# Mutational analysis of a minibinder against a GCN5-related N-acetyltransferase

Target, a GCN5-related N-acetyltransferase from Synergistales (possibly a single domain): MSTITSVRNVVSQCIKIGCRTGAFTGSEMKVLGEVLKEWAVSRGRDYHLNLSFGKEGEIDGFVIYGKAPMTQFSWDIYWIVMSPESQGKGKGKSLVRTVEKRLLRSGGPVIVRIETSGRPSYGRQRRFYEACGYSVVGCIEDFYSHGDALITYVKRLESTKPNFC

Starting minibinder, 69 residues: MEEKIERIRELYKQGKDEEARELAIEALKQIIRENGDPKIFAEVFDVAQEVLTEEELLELAEEYLENRQ

Predicted structure:
């Protein structure tokens, strides 16, 4: 018997988008598949998934994020993926903002962290994080491998809306 | 449908979260049932993310994708 709520179509479309971007290695795609499988099983316990839909009724982007362990109000964004057709139209920025608003629903403060590569090939992703209002707070040279630094981006959020009244 | 989107936002701004939630669910289910405009689904889904839980959004998303075969 399958579960009452299936997530197979969501997971399948998210994996397909990841492949179609051409931005991820085979090993990164394996990690994405494992993360989505764990998200589907845990139903948002350790991983959370936010989606966007495109004009043709398809999923055209997603964000995977989670609470940073042993912290009061810090979160990691693990994956931000937009389909090639939806890139460059501000939808990625809007999707990140939707996650930020969701994190603020219980009131501030909220700290959001994004860890990424310092390689030149990730320059576009780093500029995207900066456009979303994230700032570099750390760089660890050679963290991933020789010439491949860990760059840590952070954004601190403050609530401007009433709490859950 | 554009009026429903603005009403959901208005209810949310007024702190009427449960009413905004109920309206968002109703609107999305109606679009699914009636095979409505995908662009409208996308707009309502975006607004609904501010008021629905992840599980509610997931269930609606999966239902929508299943129905569109």
């Amino acid at each position: 018997m399958s579960t009452i709520t299936s997530v197979r179509n969501v997971v399948s479309q998210c994996i397909k988008i990841g492949c179609r971007t051409g931005a991820f290695t085979g090993s990164e795609m394996k990690v994405l598949g494992e993360v989505l499988k764990e998200w589907a099983v845990s139903r948002g316990r350790d991983y959370h998934l936010n989606l966007s839909f495109g004009k043709e009724g398809e999923i055209d982007g997603f964000v995977i994020y989670g609470k940073a362990p042993m912290t009061q109000f810090s979160w990691d964004i693990y994956w931000i993926v937009m389909s090639p057709e939806s890139q460059g139209k501000g939808k990625g920025k809007s999707l990140v903002r939707t996650v930020e608003k969701r994190l603020l629903r219980s009131g501030g403060p909220v700290i959001v962290r994004i860890e990424t590569s310092g390689r030149p090939s990730y320059g576009r992703q780093r500029r995207f994080y900066e456009a979303c209002g994230y700032s570099v707070v750390g760089c660890i040279e050679d963290f991933y491998s020789h010439g491949d630094a860990l760059i840590t981006y952070v954004k601190r959020l403050e609530s401007t809306k009433p709490n859950f009244c | 449908m554009e009026e429903k989107i603005e009403r959901i936002r208005e209810l949310y701004k007024q702190g009427k979260d449960e009413e905004a939630r109920e309206l968002a669910i109703e609107a999305l289910k109606q679009i699914i049932r009636e095979n409505g405009d995908p662009k409208i689904f996308a707009e309502v889904f975006d607004v609904a993310q501010e008021v629905l839980t992840e599980e509610e959004l997931l269930e609606l998303a999966e239902e929508y994708l299943e129905n569109r075969q």

The site centred on a target strand bearing H48, L49, N50, L51 and F53. Around it lay helical residues N9, V10, Q13 and W39, a loop containing K55 to G57, and a basic helical patch of K101, R102 and R105. The binder met this surface with helices 3 and 4 and their connecting loop.

All structures and mutational effects were computed, and none was measured experimentally. Each variant was built from and compared with the best design up to that point, called the reference.

## T53D+E59T

T53D+E59T was predicted to have no appreciable effect on binding. In the binder's loop, T53 had grazed target R102, and aspartate made only marginal contact with R102 and R105 despite its complementary charge. In helix 4, threonine lost the contact of E59 with target T5. Elsewhere, binder L58 gained contact with target L49, and binder Q69 a hydrogen bond to target N9. The starting design remained the reference.

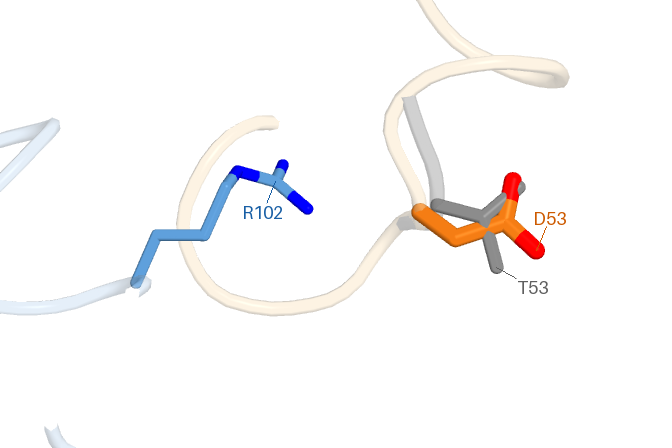
T53D beside target R102, with the old side chain in gray, the new one in orange and target residues in blue. Only one of the repeated predictions is pictured each time, with dashes for its possible hydrogen bonds; the text goes by what most predictions agree on, which may be fewer bonds.

## L65F

Judged against the reference, the L65F variant's predicted hold on the target was far looser. Binder L65, in helix 4, had nestled among target N9, V10, Q13, F53 and I59, whereas the variant could not be placed reliably. Phenylalanine is also hydrophobic, so its larger, rigid ring probably did not fit the space. The mutation was discarded.

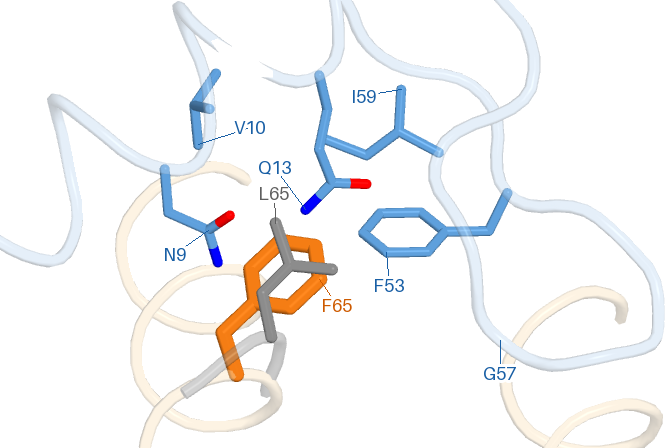
L65F with target N9, V10, Q13, F53, G57 and I59.

## E50D+Y64I

What E50D+Y64I produced was much weaker predicted binding. Binder E50, in helix 3, had formed a salt bridge with target K101, and Y64, in helix 4, had rested against target F53 and G57. No dependable complex emerged for the variant. Aspartate may have been too short to reach the lysine, or isoleucine a poor substitute for the broad ring, but the effects could not be separated. Neither mutation was kept.

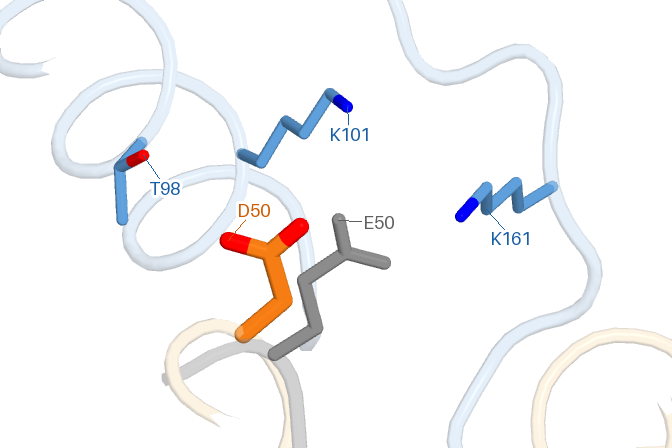
E50D, overlaid on the reference pose, with target T98, K101 and K161.

## Y12K+E54S

Y12K+E54S was predicted to weaken binding severely, and the variant's position on the target was uncertain. Binder Y12, in helix 1, had only brushed target R105. Binder E54, in helix 4, had hydrogen-bonded to target W39, H48 and the L49 backbone. Serine lacks both the reach and the charge of a carboxylate, making it a plausible cause, although a lysine near R105 could also have contributed. The pair was dropped.

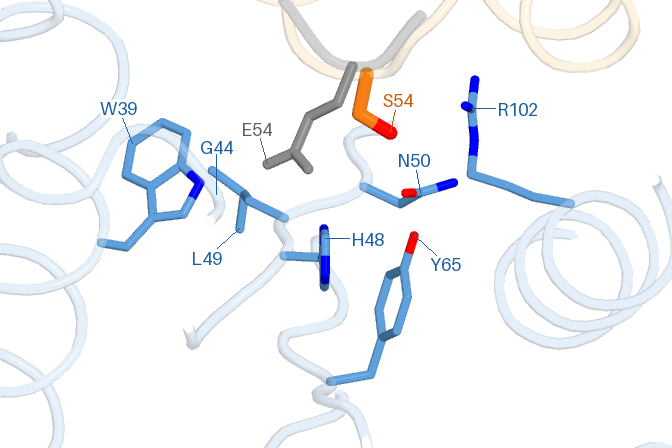
E54S, overlaid on the reference pose, with target residues including W39, H48, L49 and R102.

## L52F+L57F

The modelled hold of the L52F+L57F variant was far looser than that of the reference. Binder L52, in the loop, had made backbone hydrogen bonds to target R102 and R105, while L57, in helix 4, had lain at the edge of R102. The variant gave no reliable arrangement. The added rings may have crowded the turn between the helices, though neither could be blamed individually. Both leucines were retained.

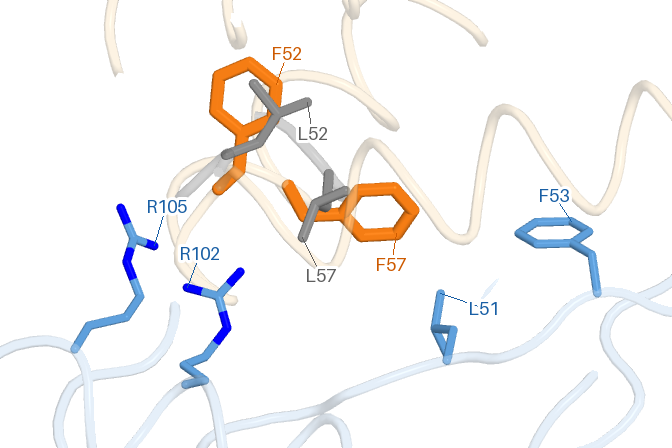
L52F+L57F, overlaid on the reference pose, with target L51, F53, R102 and R105.

## F45E

F45E resulted in much weaker predicted binding. Binder F45, in helix 3, had covered target L51 and F53, and without it the complex could not be modelled with confidence. Glutamate would remove that nonpolar contact and put a charge against a hydrophobic surface, which likely explained the loss. F45 was retained.

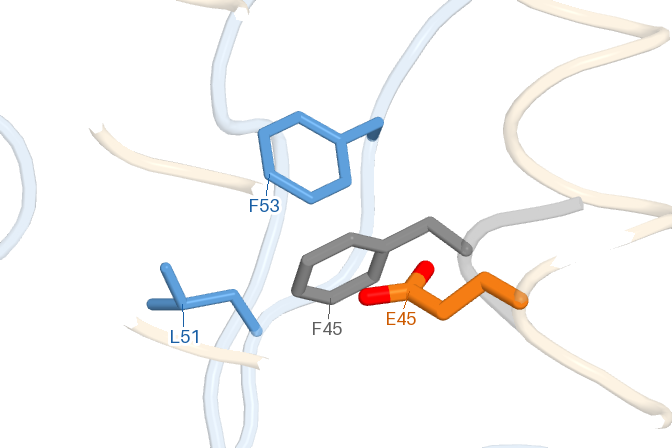
F45E with target L51 and F53.

## E55R

E55R left predicted binding essentially unchanged. Binder E55, in helix 4, had formed a salt bridge with target R43, which the new arginine scarcely reached. Binder R68 also lost contact with target G57. Tolerance of a charge reversal suggested that the bridge contributed little, as is common for solvent-exposed ion pairs. The reference was unchanged.

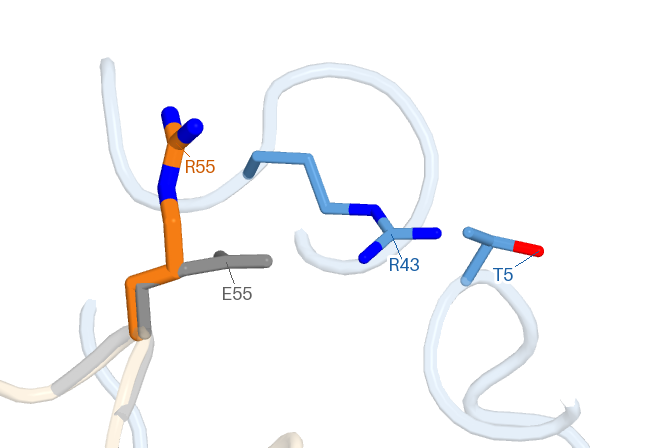
E55R with target T5 and R43.

## L52H+E55K

Against the reference, the L52H+E55K variant's computed hold was neither firmer nor looser. Histidine lost the binder loop's backbone hydrogen bonds to target R102 and R105, and lysine lost the salt bridge to target R43. Binder Q49 also gave up its hydrogen bonds to target N50 and R102 and its contact with T98. Target R105 instead paired with binder D17 and leaned against binder Y12, which may have compensated. The pair was not adopted.

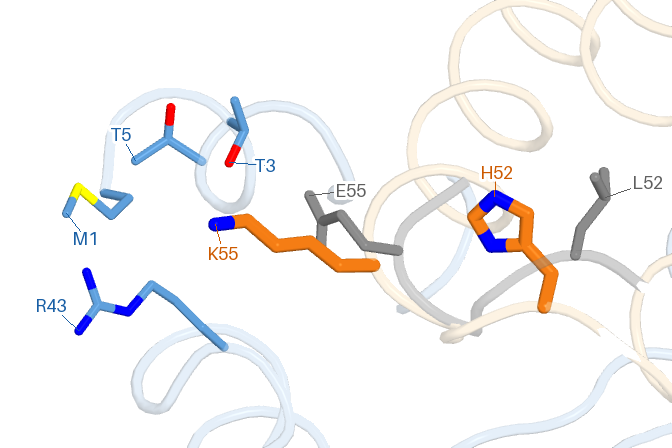
L52H+E55K with target M1, T3, T5 and R43.

## D46A

What D46A produced was tighter predicted binding. Binder D46, in helix 3, had been in slight contact with target S52, and alanine was similarly marginal to target T98. Nearby, binder Q49 exchanged its hydrogen bond to target N50 for close contact with N50 and L51, while binder Q69 gained a hydrogen bond to target N9.

Direct contacts at position 46 did not explain the gain. Alanine may have stabilised the helix or removed the cost of partly burying an unpaired charge. The D46A variant became the reference.

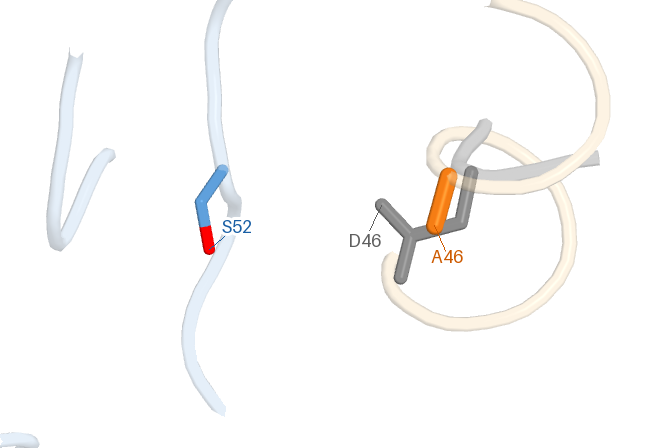
D46A beside target S52.

## K39E+R68Q

K39E+R68Q was predicted to make little difference to binding. In binder helix 3, glutamate lay closer against target K55 than lysine had, but formed no salt bridge. In helix 4, the hydrogen bond from position 68 moved from the backbone of target E56 to that of G57. Binder Q49 reverted to hydrogen bonding with target N50. These exchanges suggested an accommodating edge of the site, and neither mutation was carried forward.

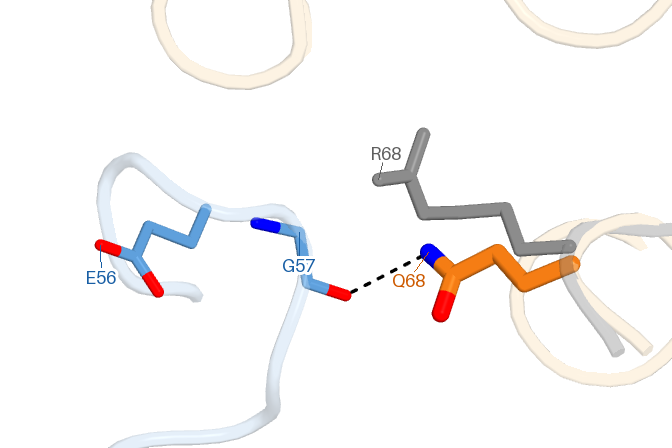
R68Q with target E56 and G57.

## Y12I+L58I

Judged against the reference, the Y12I+L58I variant's predicted hold was firmer. Binder Y12 had lain against target R105, whereas I12 had no persistent target contact. In helix 4, L58 had contacted target V7 and W39, and I58 kept W39 while trading V7 for L49 and L51. Binder E50 gained a backbone hydrogen bond to target R105, although E50 and Q49 lost some close packing.

The branching of isoleucine may have suited the hydrophobic face of the target strand, or removing the tyrosine may have freed R105. Neither mutation was tested alone. Both joined D46A in the new reference.

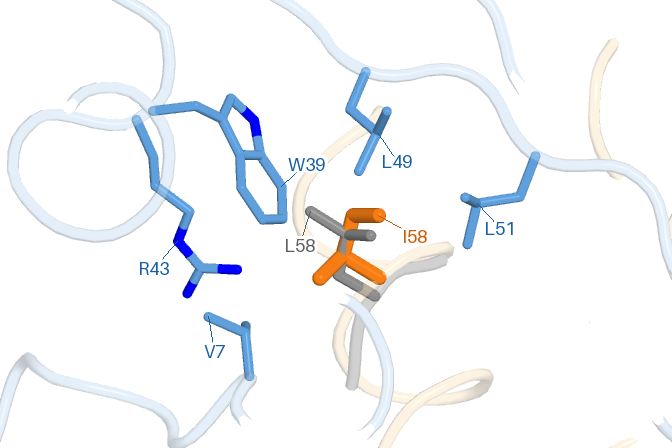
L58I with target V7, W39, R43, L49 and L51.

## E54D

E54D yielded essentially unaltered predicted binding. The shorter binder side chain lost the hydrogen bonds to target W39 and the L49 backbone, but kept that to H48 and gained a salt bridge with R102. Among other shifts, binder D17 paired with target R105 and binder I58 lost contact with target L51. A carboxylate of either length apparently found partners here, unlike what would be expected of serine. E54 was retained.

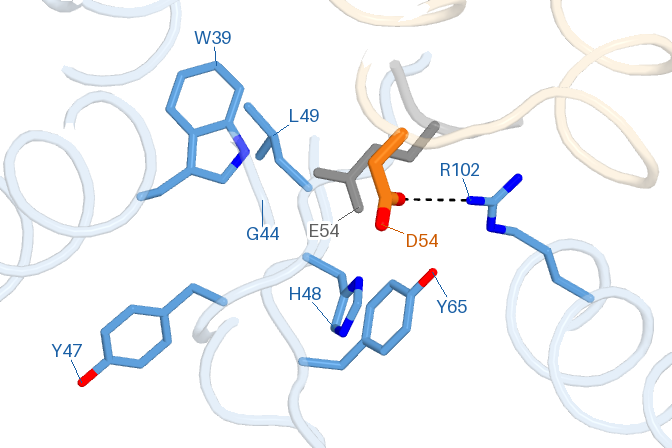
E54D with target residues including W39, H48, L49 and R102.

## V44A+E62Q

V44A+E62Q had no appreciable effect on modelled binding. Neither valine nor alanine at position 44, in binder helix 3, engaged the target consistently. In helix 4, glutamine reproduced the contacts of E62, lying along target S6, V7 and N9 and hydrogen-bonding to the N9 side chain and the backbone of N9 and V10. Binder E66 lost its hydrogen bond to target N9. The pair was not kept.

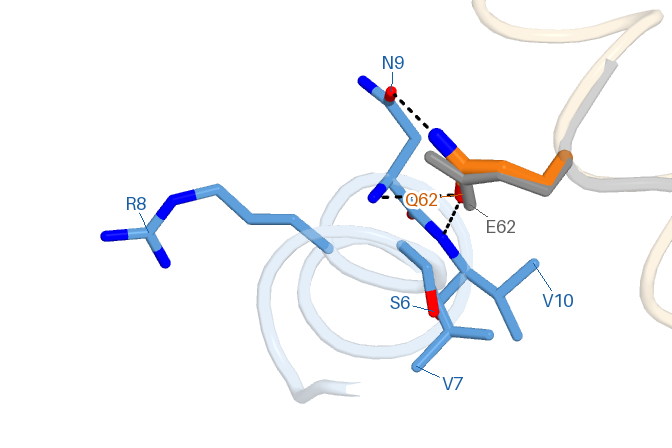
E62Q with target S6, V7, R8, N9 and V10.

## E62Q

With E62Q alone, the predicted hold on the target was about as firm as the reference's. Binder Q62 again preserved the glutamate's contacts, and binder E66 again lost its bond to target N9. Position 62 therefore appeared to need no charge, since an amide of the same length can also accept hydrogen bonds from the target backbone. The reference stood.

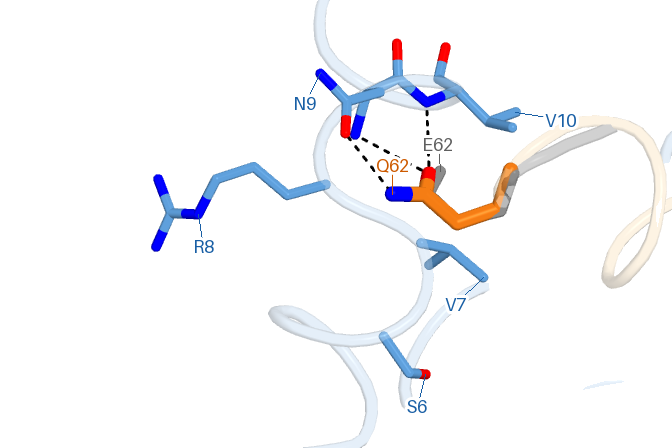
E62Q beside target residues S6 to V10.

## T53K

What T53K produced was largely unaltered predicted binding. Threonine in the binder's loop had no lasting target contact in this reference, and lysine only skirted target R102. Binder E50 regained close contact with target K101. Together with the earlier aspartate, this suggested that position 53 was too peripheral for charge to matter. The mutation was not adopted.

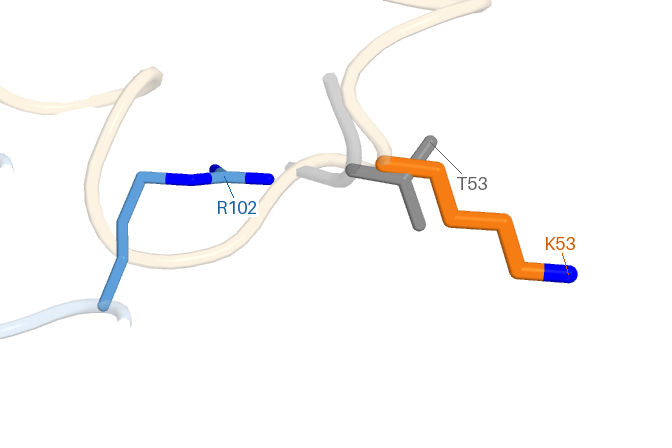
T53K beside target R102.

## E62Q+N67S

E62Q+N67S was predicted to leave binding about the same. Binder Q62 behaved as before, with the same loss of the bond between binder E66 and target N9. Position 67, in helix 4, stayed clear of the target as either residue. Binder Q49 gained a backbone hydrogen bond to target R105 without evident benefit, and the pair was set aside.

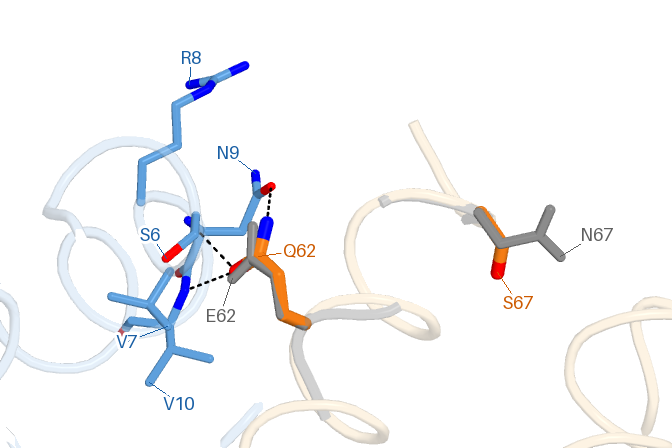
E62Q+N67S with target S6, V7, R8, N9 and V10.

## E63I

The E63I variant's computed hold was neither firmer nor looser than the reference's. Although position 63 lay in binder helix 4, neither side chain maintained contact with the target, so the added hydrophobic surface presumably had nothing to bury against. E63 was retained.

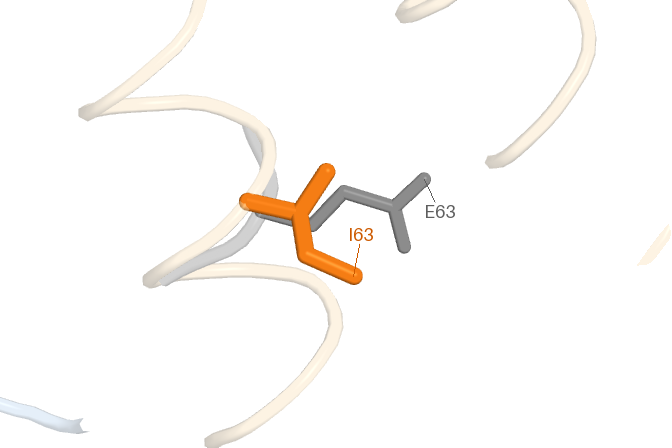
E63I, with no target residue near enough to be drawn.

## G36M

G36M resulted in no appreciable change in predicted binding. Neither glycine nor methionine in this binder loop engaged the target, which probably accounted for the tolerance. Binder Q49 gained a backbone hydrogen bond to target R105, again without evident benefit. The mutation was not kept.

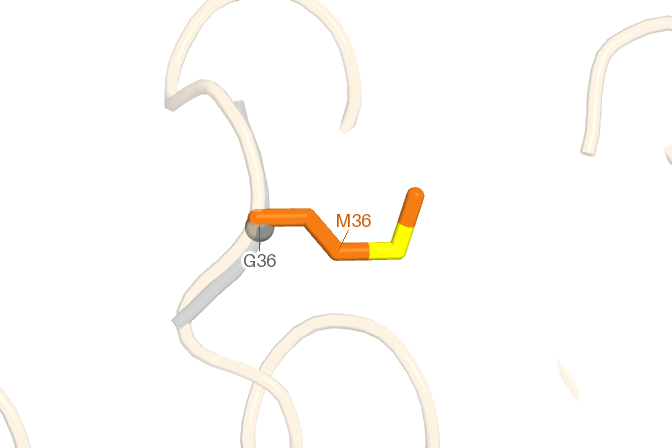
G36M, with no target residue near enough to be drawn.

## Final design and requirements of the site

The best design was Y12I+D46A+L58I, which had a confidently modelled interface and was predicted to bind better than the starting design.

Final sequence: MEEKIERIRELIKQGKDEEARELAIEALKQIIRENGDPKIFAEVFAVAQEVLTEEELIELAEEYLENRQ

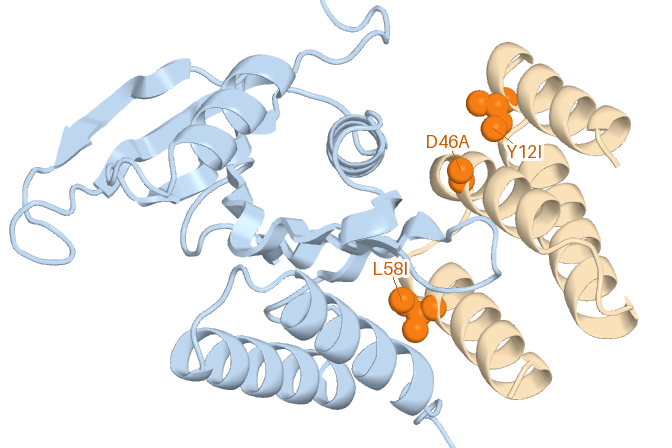
The final complex, with the target in pale blue, the binder in pale orange and the mutated side chains as orange spheres.

The predictions favored a closely fitted hydrophobic centre. Binder F41, A42, F45, A61, Y64 and L65 surrounded target F53, while binder I58 lay against target W39, L49 and L51. The clearest preferences were for a nonpolar residue such as phenylalanine at binder position 45 and for leucine over a bulky ring at 65. Alanine was favored over aspartate at 46, and isoleucines at 12 and 58 were favored as a pair.

Around this centre, the models supported a carboxylate at binder position 54 facing target H48, and glutamate or glutamine at 62 against the backbone of target N9 and V10. Binder Q49, E50 and the L52 backbone engaged the target's basic patch, although these contacts shifted between variants. Binder positions 53 and 55 accepted either charge, and mutations away from the interface brought no predicted gain.

The predictions argued against a charge at binder position 45 and extra bulk at 65. They also disfavored E50D+Y64I, Y12K+E54S and L52F+L57F, although in each pair the responsible mutation remained unresolved.